# Substitutions in a minibinder against a Ruthgordonvirinae DNA binding protein

Target, a DNA binding protein from Ruthgordonvirinae (possibly a single domain): MIHYLSKAEVAEYLGVSLNTIKAYNAQGRMPEADARVGRNHGWLVETIDRWNAARPGSGVRTDCAHWTTDPDTGKRVTCERDQGHRGKHRRTGDGYELEW

Starting minibinder, 94 residues: SLAHLAAFANLNNRAYRLMRRLVRRGEVSEREAARIILSLVREAARRGTRRYWVRLLRLRRFVRSMPLSRRTRRRLVRAINRVIRRIERVLAAQ

This is the structural model for those sequences.
Amino acid sequence: MIHYLSKAEVAEYLGVSLNTIKAYNAQGRMPEADARVGRNHGWLVETIDRWNAARPGSGVRTDCAHWTTDPDTGKRVTCERDQGHRGKHRRTGDGYELEW
Amino acid sequence: SLAHLAAFANLNNRAYRLMRRLVRRGEVSEREAARIILSLVREAARRGTRRYWVRLLRLRRFVRSMPLSRRTRRRLVRAINRVIRRIERVLAAQ
Repeated sequence: MIHYLSKAEVAEYLGVSLNTIKAYNAQGRMPEADARVGRNHGWLVETIDRWNAARPGSGVRTDCAHWTTDPDTGKRVTCERDQGHRGKHRRTGDGYELEW
Repeated sequence: SLAHLAAFANLNNRAYRLMRRLVRRGEVSEREAARIILSLVREAARRGTRRYWVRLLRLRRFVRSMPLSRRTRRRLVRAINRVIRRIERVLAAQ
């Protein structure tokens, strides 16, 4: 049996609101559905993964590998942003922010 | 800290990003992270529903992005895949 994600399940899978997915669908920005039952669309996980990785502004699957030394602790800190981000590298925490 | 990780029942992107950050900083060990992840896998196995199938797919995505050793990542992905396939068989029988 092939299992497809519904629109709502795509939202849950990606960790975004259903309204976000509905907006993408209305804008024609969703990938072509892999299955249809009446007016309902279904997507394979692989289709969603491929589409999500290719989207402008989406996070890449790996973290940025860049790092620096925290000037207050002397310990290594790594960039929290996705690989391929533009702009400065960044690390944030509770009451803590470092850019480089 | 660990109190923030206790909110894992929701399994949202904020909780995942926090856990990833804490592991990267060394504030949560790889072993502790694996224990928490495996407890989520065991719960999904007990529930065996389509909603937990979606949650396991999402958890697998998260584990693949974690700063874990290759050995630990493979172990966790294998455990997740075993439960995914079991749930898929149950769903296919309906």

At the start, binder helix 3 lies across a target patch that combines hydrophobic L5, Y13 and V45 with acidic E9 and E12. Helix 4 meets the target's N-terminus, while helix 1 reaches target L14 and D63. All structures and outcomes here are computed predictions, not experimental measurements.

Each trial modifies the reference, meaning the best design so far, and is compared with it. Substitutions carry forward only when the variant becomes the new reference.

## Trial 1: R to I at position 55, E to D at position 88

Binder R55 forms a salt bridge with target E12, and E88 rests against target H3. If these substitutions go ahead, the reference is predicted to remain the better binder. I55 still touches target E12 and D88 hydrogen-bonds to H3, but binder L57 loses target V45. Placing a hydrocarbon beside an acid in place of a charge partner may explain the decline.

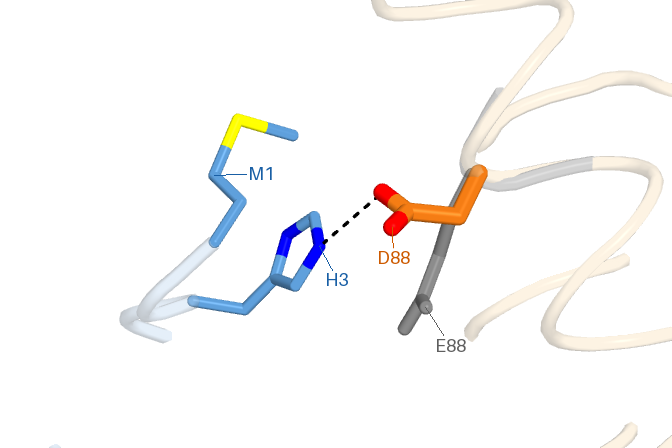
E to D at position 88 near target M1 and H3, with the old side chain gray, the new one orange and target residues blue. Here and below, any dashes link polar atoms that lie close in one sampled model; the text counts only contacts that most of the models share.

## Trial 2: L to V at position 57, R to W at position 61

Both helix 3 residues lie against target Y13, and L57 also reaches target V45. Compared with the reference, the pair produces far looser predicted binding. No reliable pose emerges. Valine may be too short for this patch, or tryptophan too bulky.

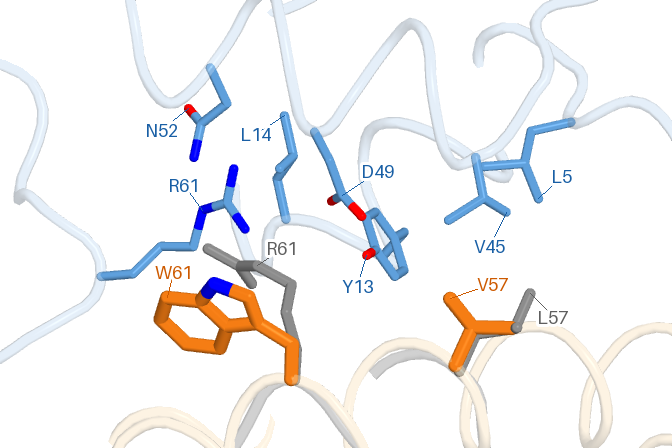
L to V at position 57 and R to W at position 61, overlaid on the earlier pose near target Y13, V45 and D49.

## Trial 3: R to K at position 20, S to R at position 65

Binder R20, in helix 1, pairs with target D63, while S65 in helix 3 has no lasting contact. In the modelled complex, the variant binds about as favorably as the reference, which stays in place. K20 keeps the salt bridge, as its positive charge allows. Binder R65 reaches target V60 and binder R61 adds target L14, with no apparent net benefit.

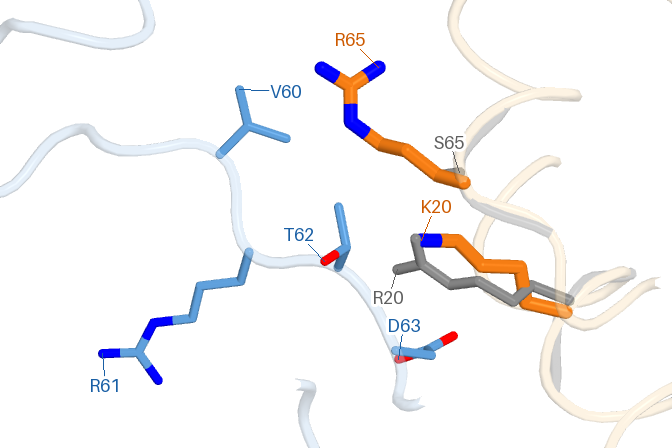
R to K at position 20 and S to R at position 65, near target V60 through D63.

## Trial 4: V to A at position 54, E to K at position 88

Binder V54 sits among target E9, E12 and Y13, and E88 touches target H3. The binder bearing both substitutions is predicted to underperform the reference by a wide margin. It cannot be placed with confidence. Alanine may leave a gap under helix 3, although the charge reversal on helix 4 could also matter.

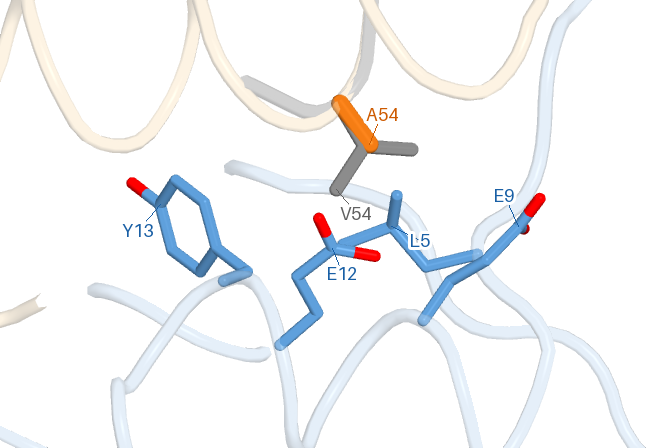
V to A at position 54, overlaid on the earlier pose near target L5, E9, E12 and Y13.

## Trial 5: R to V at position 20, V to Y at position 90

Binder R20 makes its salt bridge to target D63, while V90 in helix 4 has no stable partner. According to the structural model, these substitutions increase binding, and the variant becomes the reference.

Neither new residue holds a target contact, and binder R24 also loses its bridge to D63. Those charge pairs therefore seem dispensable, as exposed salt bridges often are. The contacts do not explain the gain, and neither substitution can be credited alone.

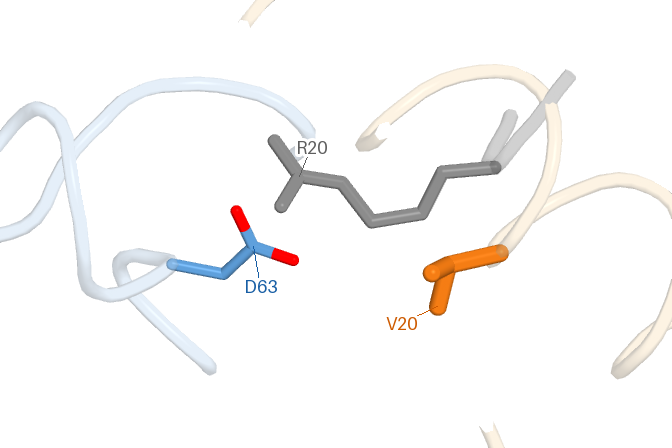
R to V at position 20, with target D63.

## Trial 6: R to K at position 50, R to N at position 58

On helix 3, R50 hydrogen-bonds to the target's Y4 backbone and pairs with E9. Binder R58 bonds to the target's E12 backbone and leans on Y13. The predicted change in binding is a large decrease. The pose is unresolved, but both replacements are shorter and lack arginine's branched set of hydrogen-bond donors, which may be needed to reach those backbones.

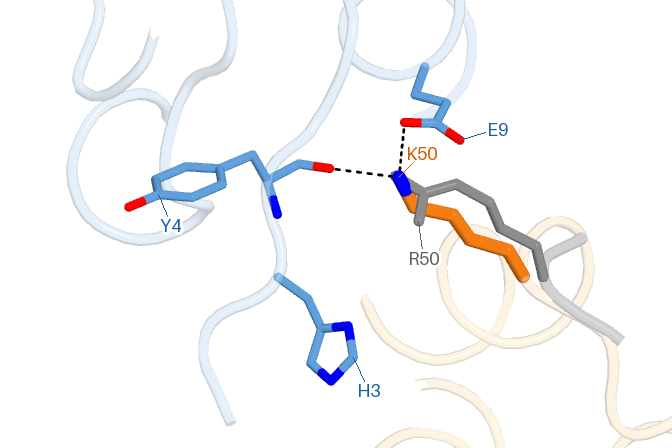
R to K at position 50, with target H3, Y4 and E9.

## Trial 7: A to F at position 33, A to L at position 92

Binder A33, in helix 2, has no regular target contact, and A92, near the end of helix 4, touches target M1. With both substitutions made, the reference is predicted to be outperformed, so this variant replaces it.

The binder adopts a different pose, with L92 and L91 against target I2. Binder R50 now also bonds to the I2 backbone, R58 forms a salt bridge with target E12, and N13 bonds to the backbone of target G15. Leucine's longer hydrophobic side chain plausibly suits I2. F33 has no stable target contact, but an indirect contribution remains possible.

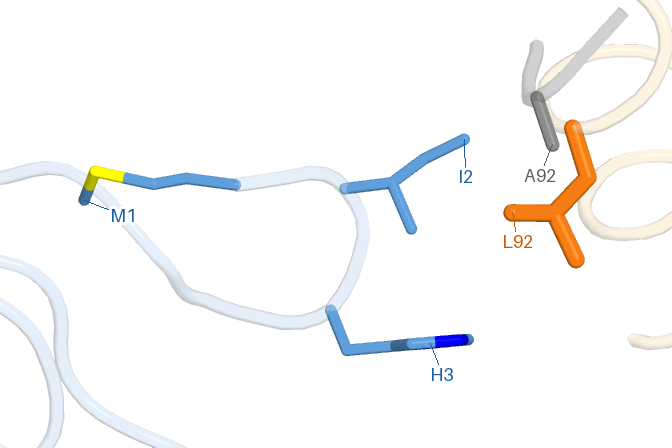
A to L at position 92, with target M1, I2 and H3.

## Trial 8: V to A at position 54, L to W at position 91

Binder V54 now touches target E9 and E12, and L91 touches target I2. Relative to the reference, the substitutions produce much looser computed binding. A54 keeps both partners, but the pose shifts, and binder positions 50, 91 and 92 all lose target I2. Tryptophan may not fit beside the target's N-terminus, and added contacts from binder W53 and R55 do not compensate.

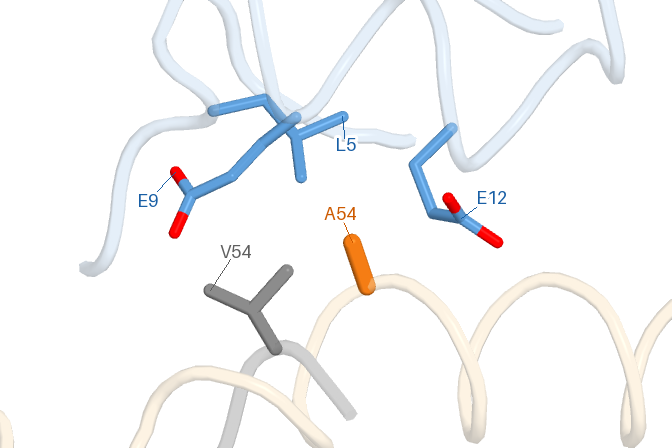
V to A at position 54, with target L5, E9 and E12.

## Trial 9: N to R at position 13, R to E at position 61

Binder N13 nestles against target G15 and bonds to its backbone, while R61 lies on target Y13. In the modelled complex, the variant binds less favorably than the reference. In a shifted pose, R13 keeps the hydrogen bond but loses the packing. E61 still touches Y13 but sits near target D49, so repulsion between the acids is a likely cost.

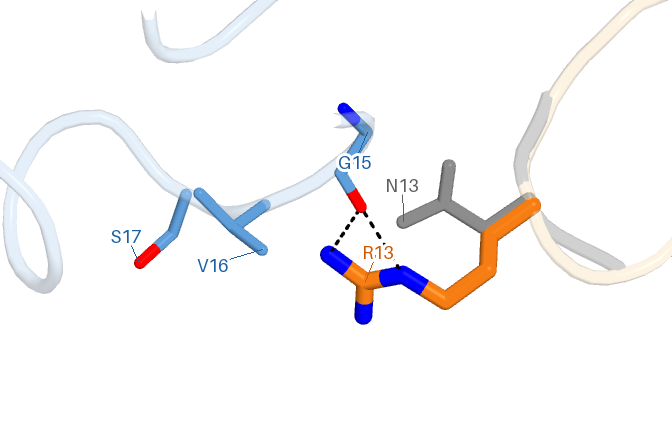
N to R at position 13, with target G15, V16 and S17.

## Trial 10: R to K at positions 50 and 61

Binder R50 engages the target's I2 and Y4 backbones and its E9 side chain, while R61 contacts target Y13. The binder bearing both lysines is expected to underperform the reference. The pose moves, and K50 retains target Y4 and E9 but loses I2, as does binder L91. K61 trades target Y13 for a salt bridge with D49. Charge alone seems insufficient, perhaps because lysine cannot span as many acceptors as arginine.

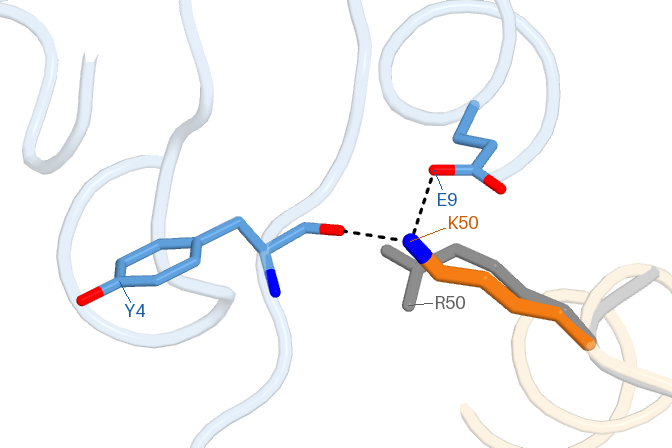
R to K at position 50, with target Y4 and E9.

## Trial 11: L to I at position 57, L to N at position 91

Binder L57 sits between target Y13 and V45, and L91 covers target I2. According to the model, the pair greatly decreases binding. In the altered pose, I57 touches target L5 and Y13 but not V45, and binder positions 50, 91 and 92 lose I2. Polar asparagine is probably a poor partner for I2, and isoleucine's different branching may disturb the central packing.

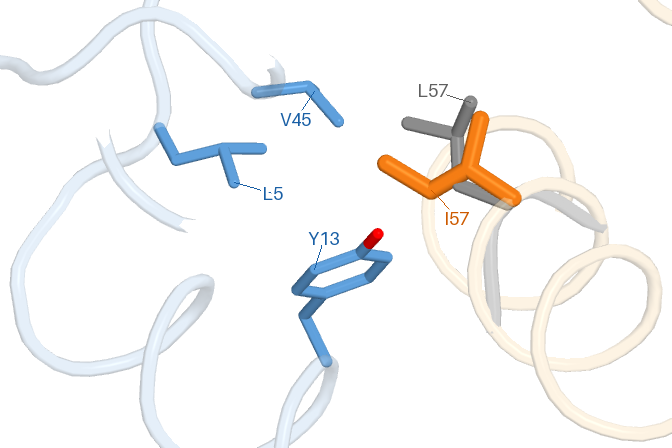
L to I at position 57, with target L5, Y13 and V45.

## Trial 12: L to M at position 57, L to F at position 91

These are the same leucines, facing target Y13 and V45 from helix 3 and target I2 from helix 4. The computed effect on binding is a decrease. M57 keeps both partners, yet the pose shifts, and F91, L92 and R50 all miss target I2. Flexible methionine seems to fit, whereas an aromatic ring at position 91 may be poorly shaped for the site.

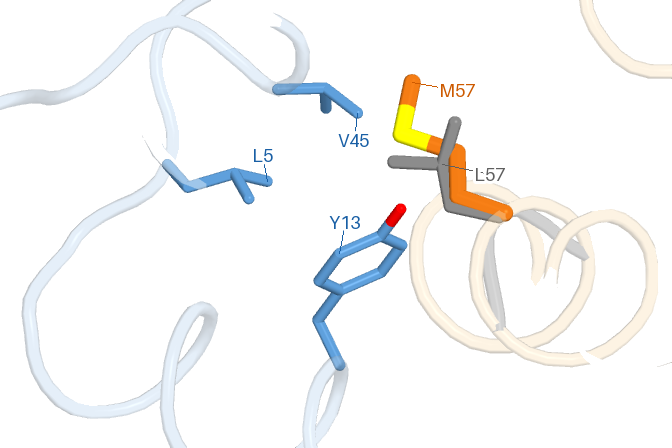
L to M at position 57, with target L5, Y13 and V45.

## Trial 13: N to M at position 13, L to I at position 92

Binder N13 hydrogen-bonds to target G15, and L92 rests on target I2. If both are replaced, the reference is predicted to be the better binder by far. I92 still reaches I2 in a shifted pose, but M13 has no lasting contact. Methionine's side chain cannot donate the hydrogen bond, which may release helix 1.

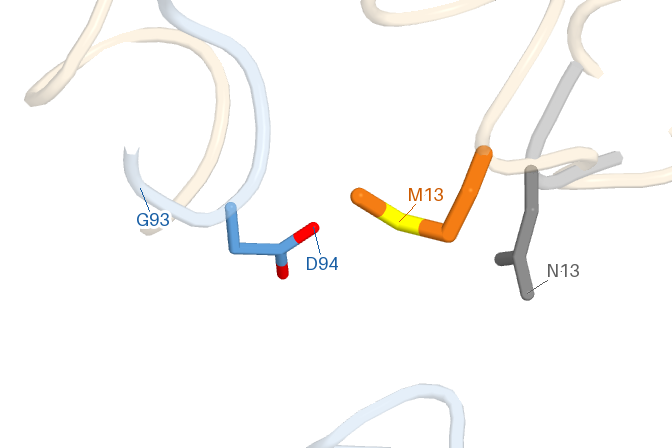
N to M at position 13, with target G93 and D94.

## Trial 14: L to E at position 57, R to Q at position 61

Binder L57 and R61 both contact target Y13, with L57 extending to target V45. Against the reference, the substitutions give far weaker predicted binding. The model finds no dependable pose. Burying a carboxylate in a hydrophobic patch is a plausible penalty, though the effect of glutamine cannot be separated.

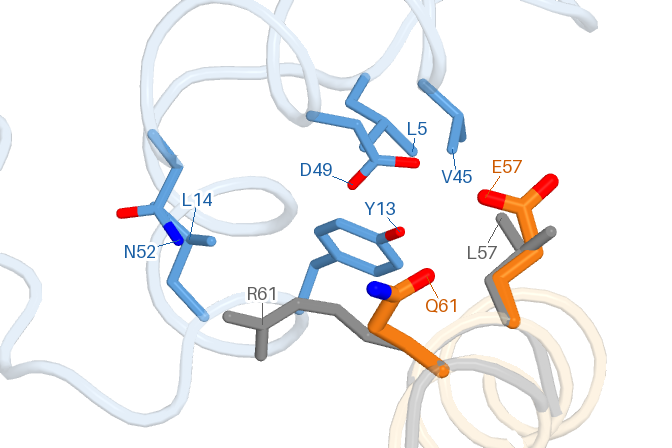
L to E at position 57 and R to Q at position 61, overlaid on the earlier pose near target Y13, V45 and D49.

## Trial 15: R to Q at position 50, L to D at position 91

Binder R50 links target I2, Y4 and E9, and L91 lies against I2. In the computed complex, the variant binds far less favorably than the reference. The binder shifts, leaving Q50 without a stable partner, D91 only grazing target H3, and L92 on target M1 instead of I2. Both the polar and the hydrophobic hold on the N-terminal segment appear weakened.

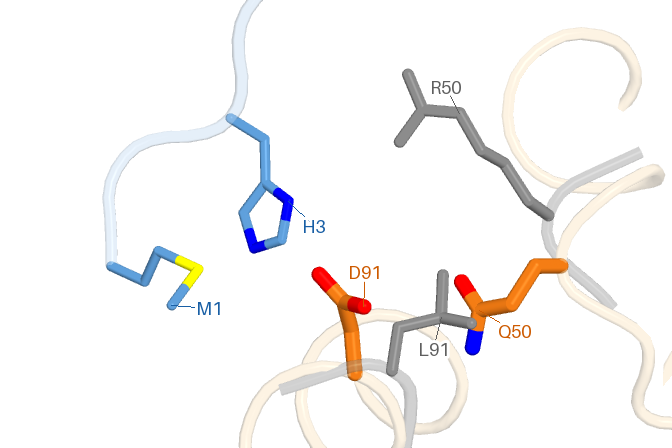
R to Q at position 50 and L to D at position 91, with target M1 and H3.

## Trial 16: R to L at position 50, R to Q at position 61

Binder R50 supplies backbone hydrogen bonds and the bridge to target E9, while R61 touches target Y13. The binder bearing this pair is predicted to fall far short of the reference. Its placement is uncertain. Leucine's side chain offers neither charge nor hydrogen bonds, which probably contributes.

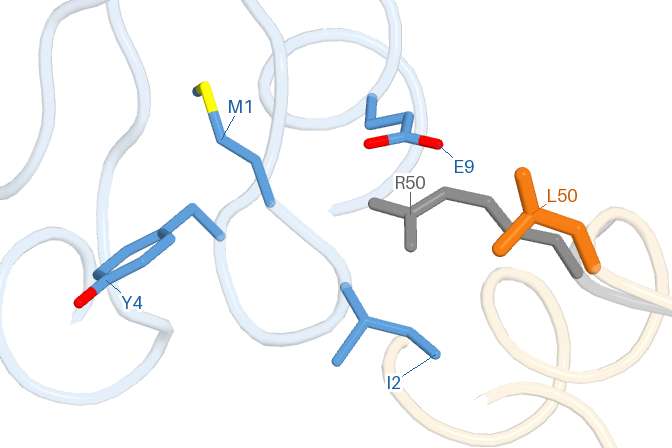
R to L at position 50, overlaid on the earlier pose near target M1, I2, Y4 and E9.

## Trial 17: R to N at position 50, W to N at position 53

Binder R50 holds target I2, Y4 and E9, and W53, a helical turn away, covers target H3 and L5. According to the model, the substitutions sharply reduce binding. No trustworthy pose results. Small, neutral asparagine presumably replaces neither arginine's reach nor tryptophan's broad packing surface.

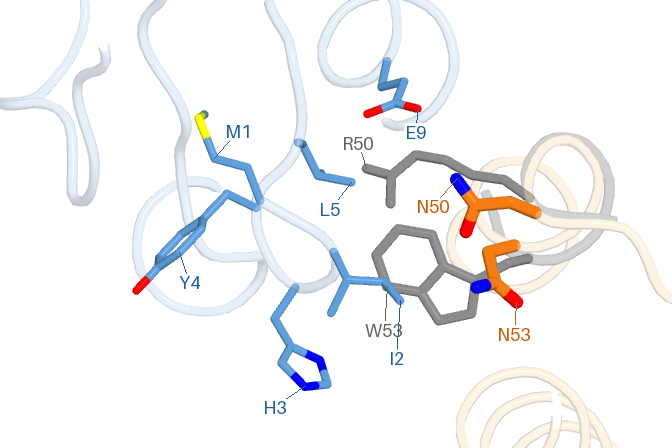
R to N at position 50 and W to N at position 53, overlaid on the earlier pose near target M1 through L5 and E9.

## Trial 18: N to H at position 13, R to F at position 61

Binder N13 bonds to the target's G15 backbone, and R61 lies along target Y13. The predicted change in binding is a steep drop. The pose shifts, H13 has no consistent contact, and F61 only brushes target Y13 and D49. Rigid rings may fit these positions poorly, and new salt bridges from binder R51 and R55 to target E12 do not offset the loss.

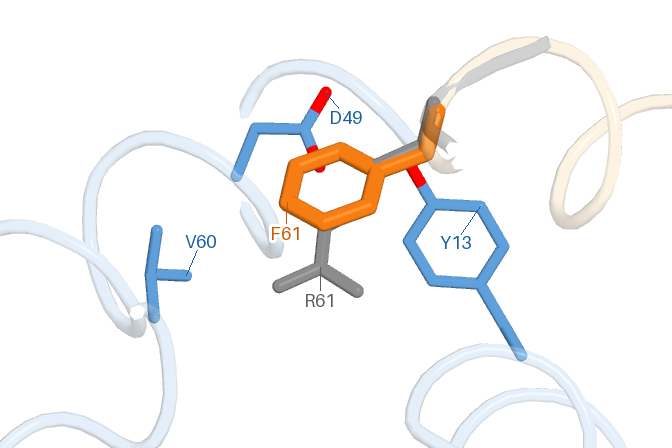
R to F at position 61, with target Y13, D49 and V60.

## The final design

The best design overall comes from trial 7: SLAHLAAFANLNNRAYRLMVRLVRRGEVSEREFARIILSLVREAARRGTRRYWVRLLRLRRFVRSMPLSRRTRRRLVRAINRVIRRIERYLLAQ

It carries R to V at position 20, A to F at position 33, V to Y at position 90 and A to L at position 92. It is predicted to bind far better than the starting design, and its interface is modelled with confidence.

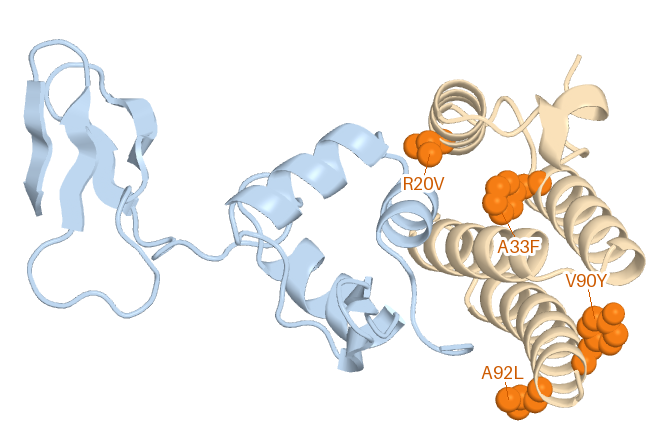
The final complex, with the target pale blue, the binder pale orange and side chains that differ from the start as orange spheres.

## What this target wants from a binder

Every trial changes two residues, so preferences at single positions are inferences. The predictions favor an interface centered on binder helix 3. Arginine at position 50 joins target E9 to the I2 and Y4 backbones, a role lysine only partly fills. Binder W53, V54 and L57 provide closely fitted hydrophobic packing across target H3, L5, E9, E12, Y13 and V45. Long, positive arginines at positions 58 and 61 lie on target Y13, with R58 also pairing with target E12.

On either side, the predictions favor leucines at binder positions 91 and 92 against target I2, and a compact hydrogen-bond donor, asparagine, at position 13 against target G15.

They disfavor variants with a smaller residue at binder position 53 or 54, an acid at 57 or 61, or an aromatic ring at 61. The same holds for aromatic or polar residues at 91 and for every tested replacement of R50 or L57. Salt bridges to target D63 appear unnecessary, and extra ones to E12 do not rescue designs that lose packing or backbone hydrogen bonds.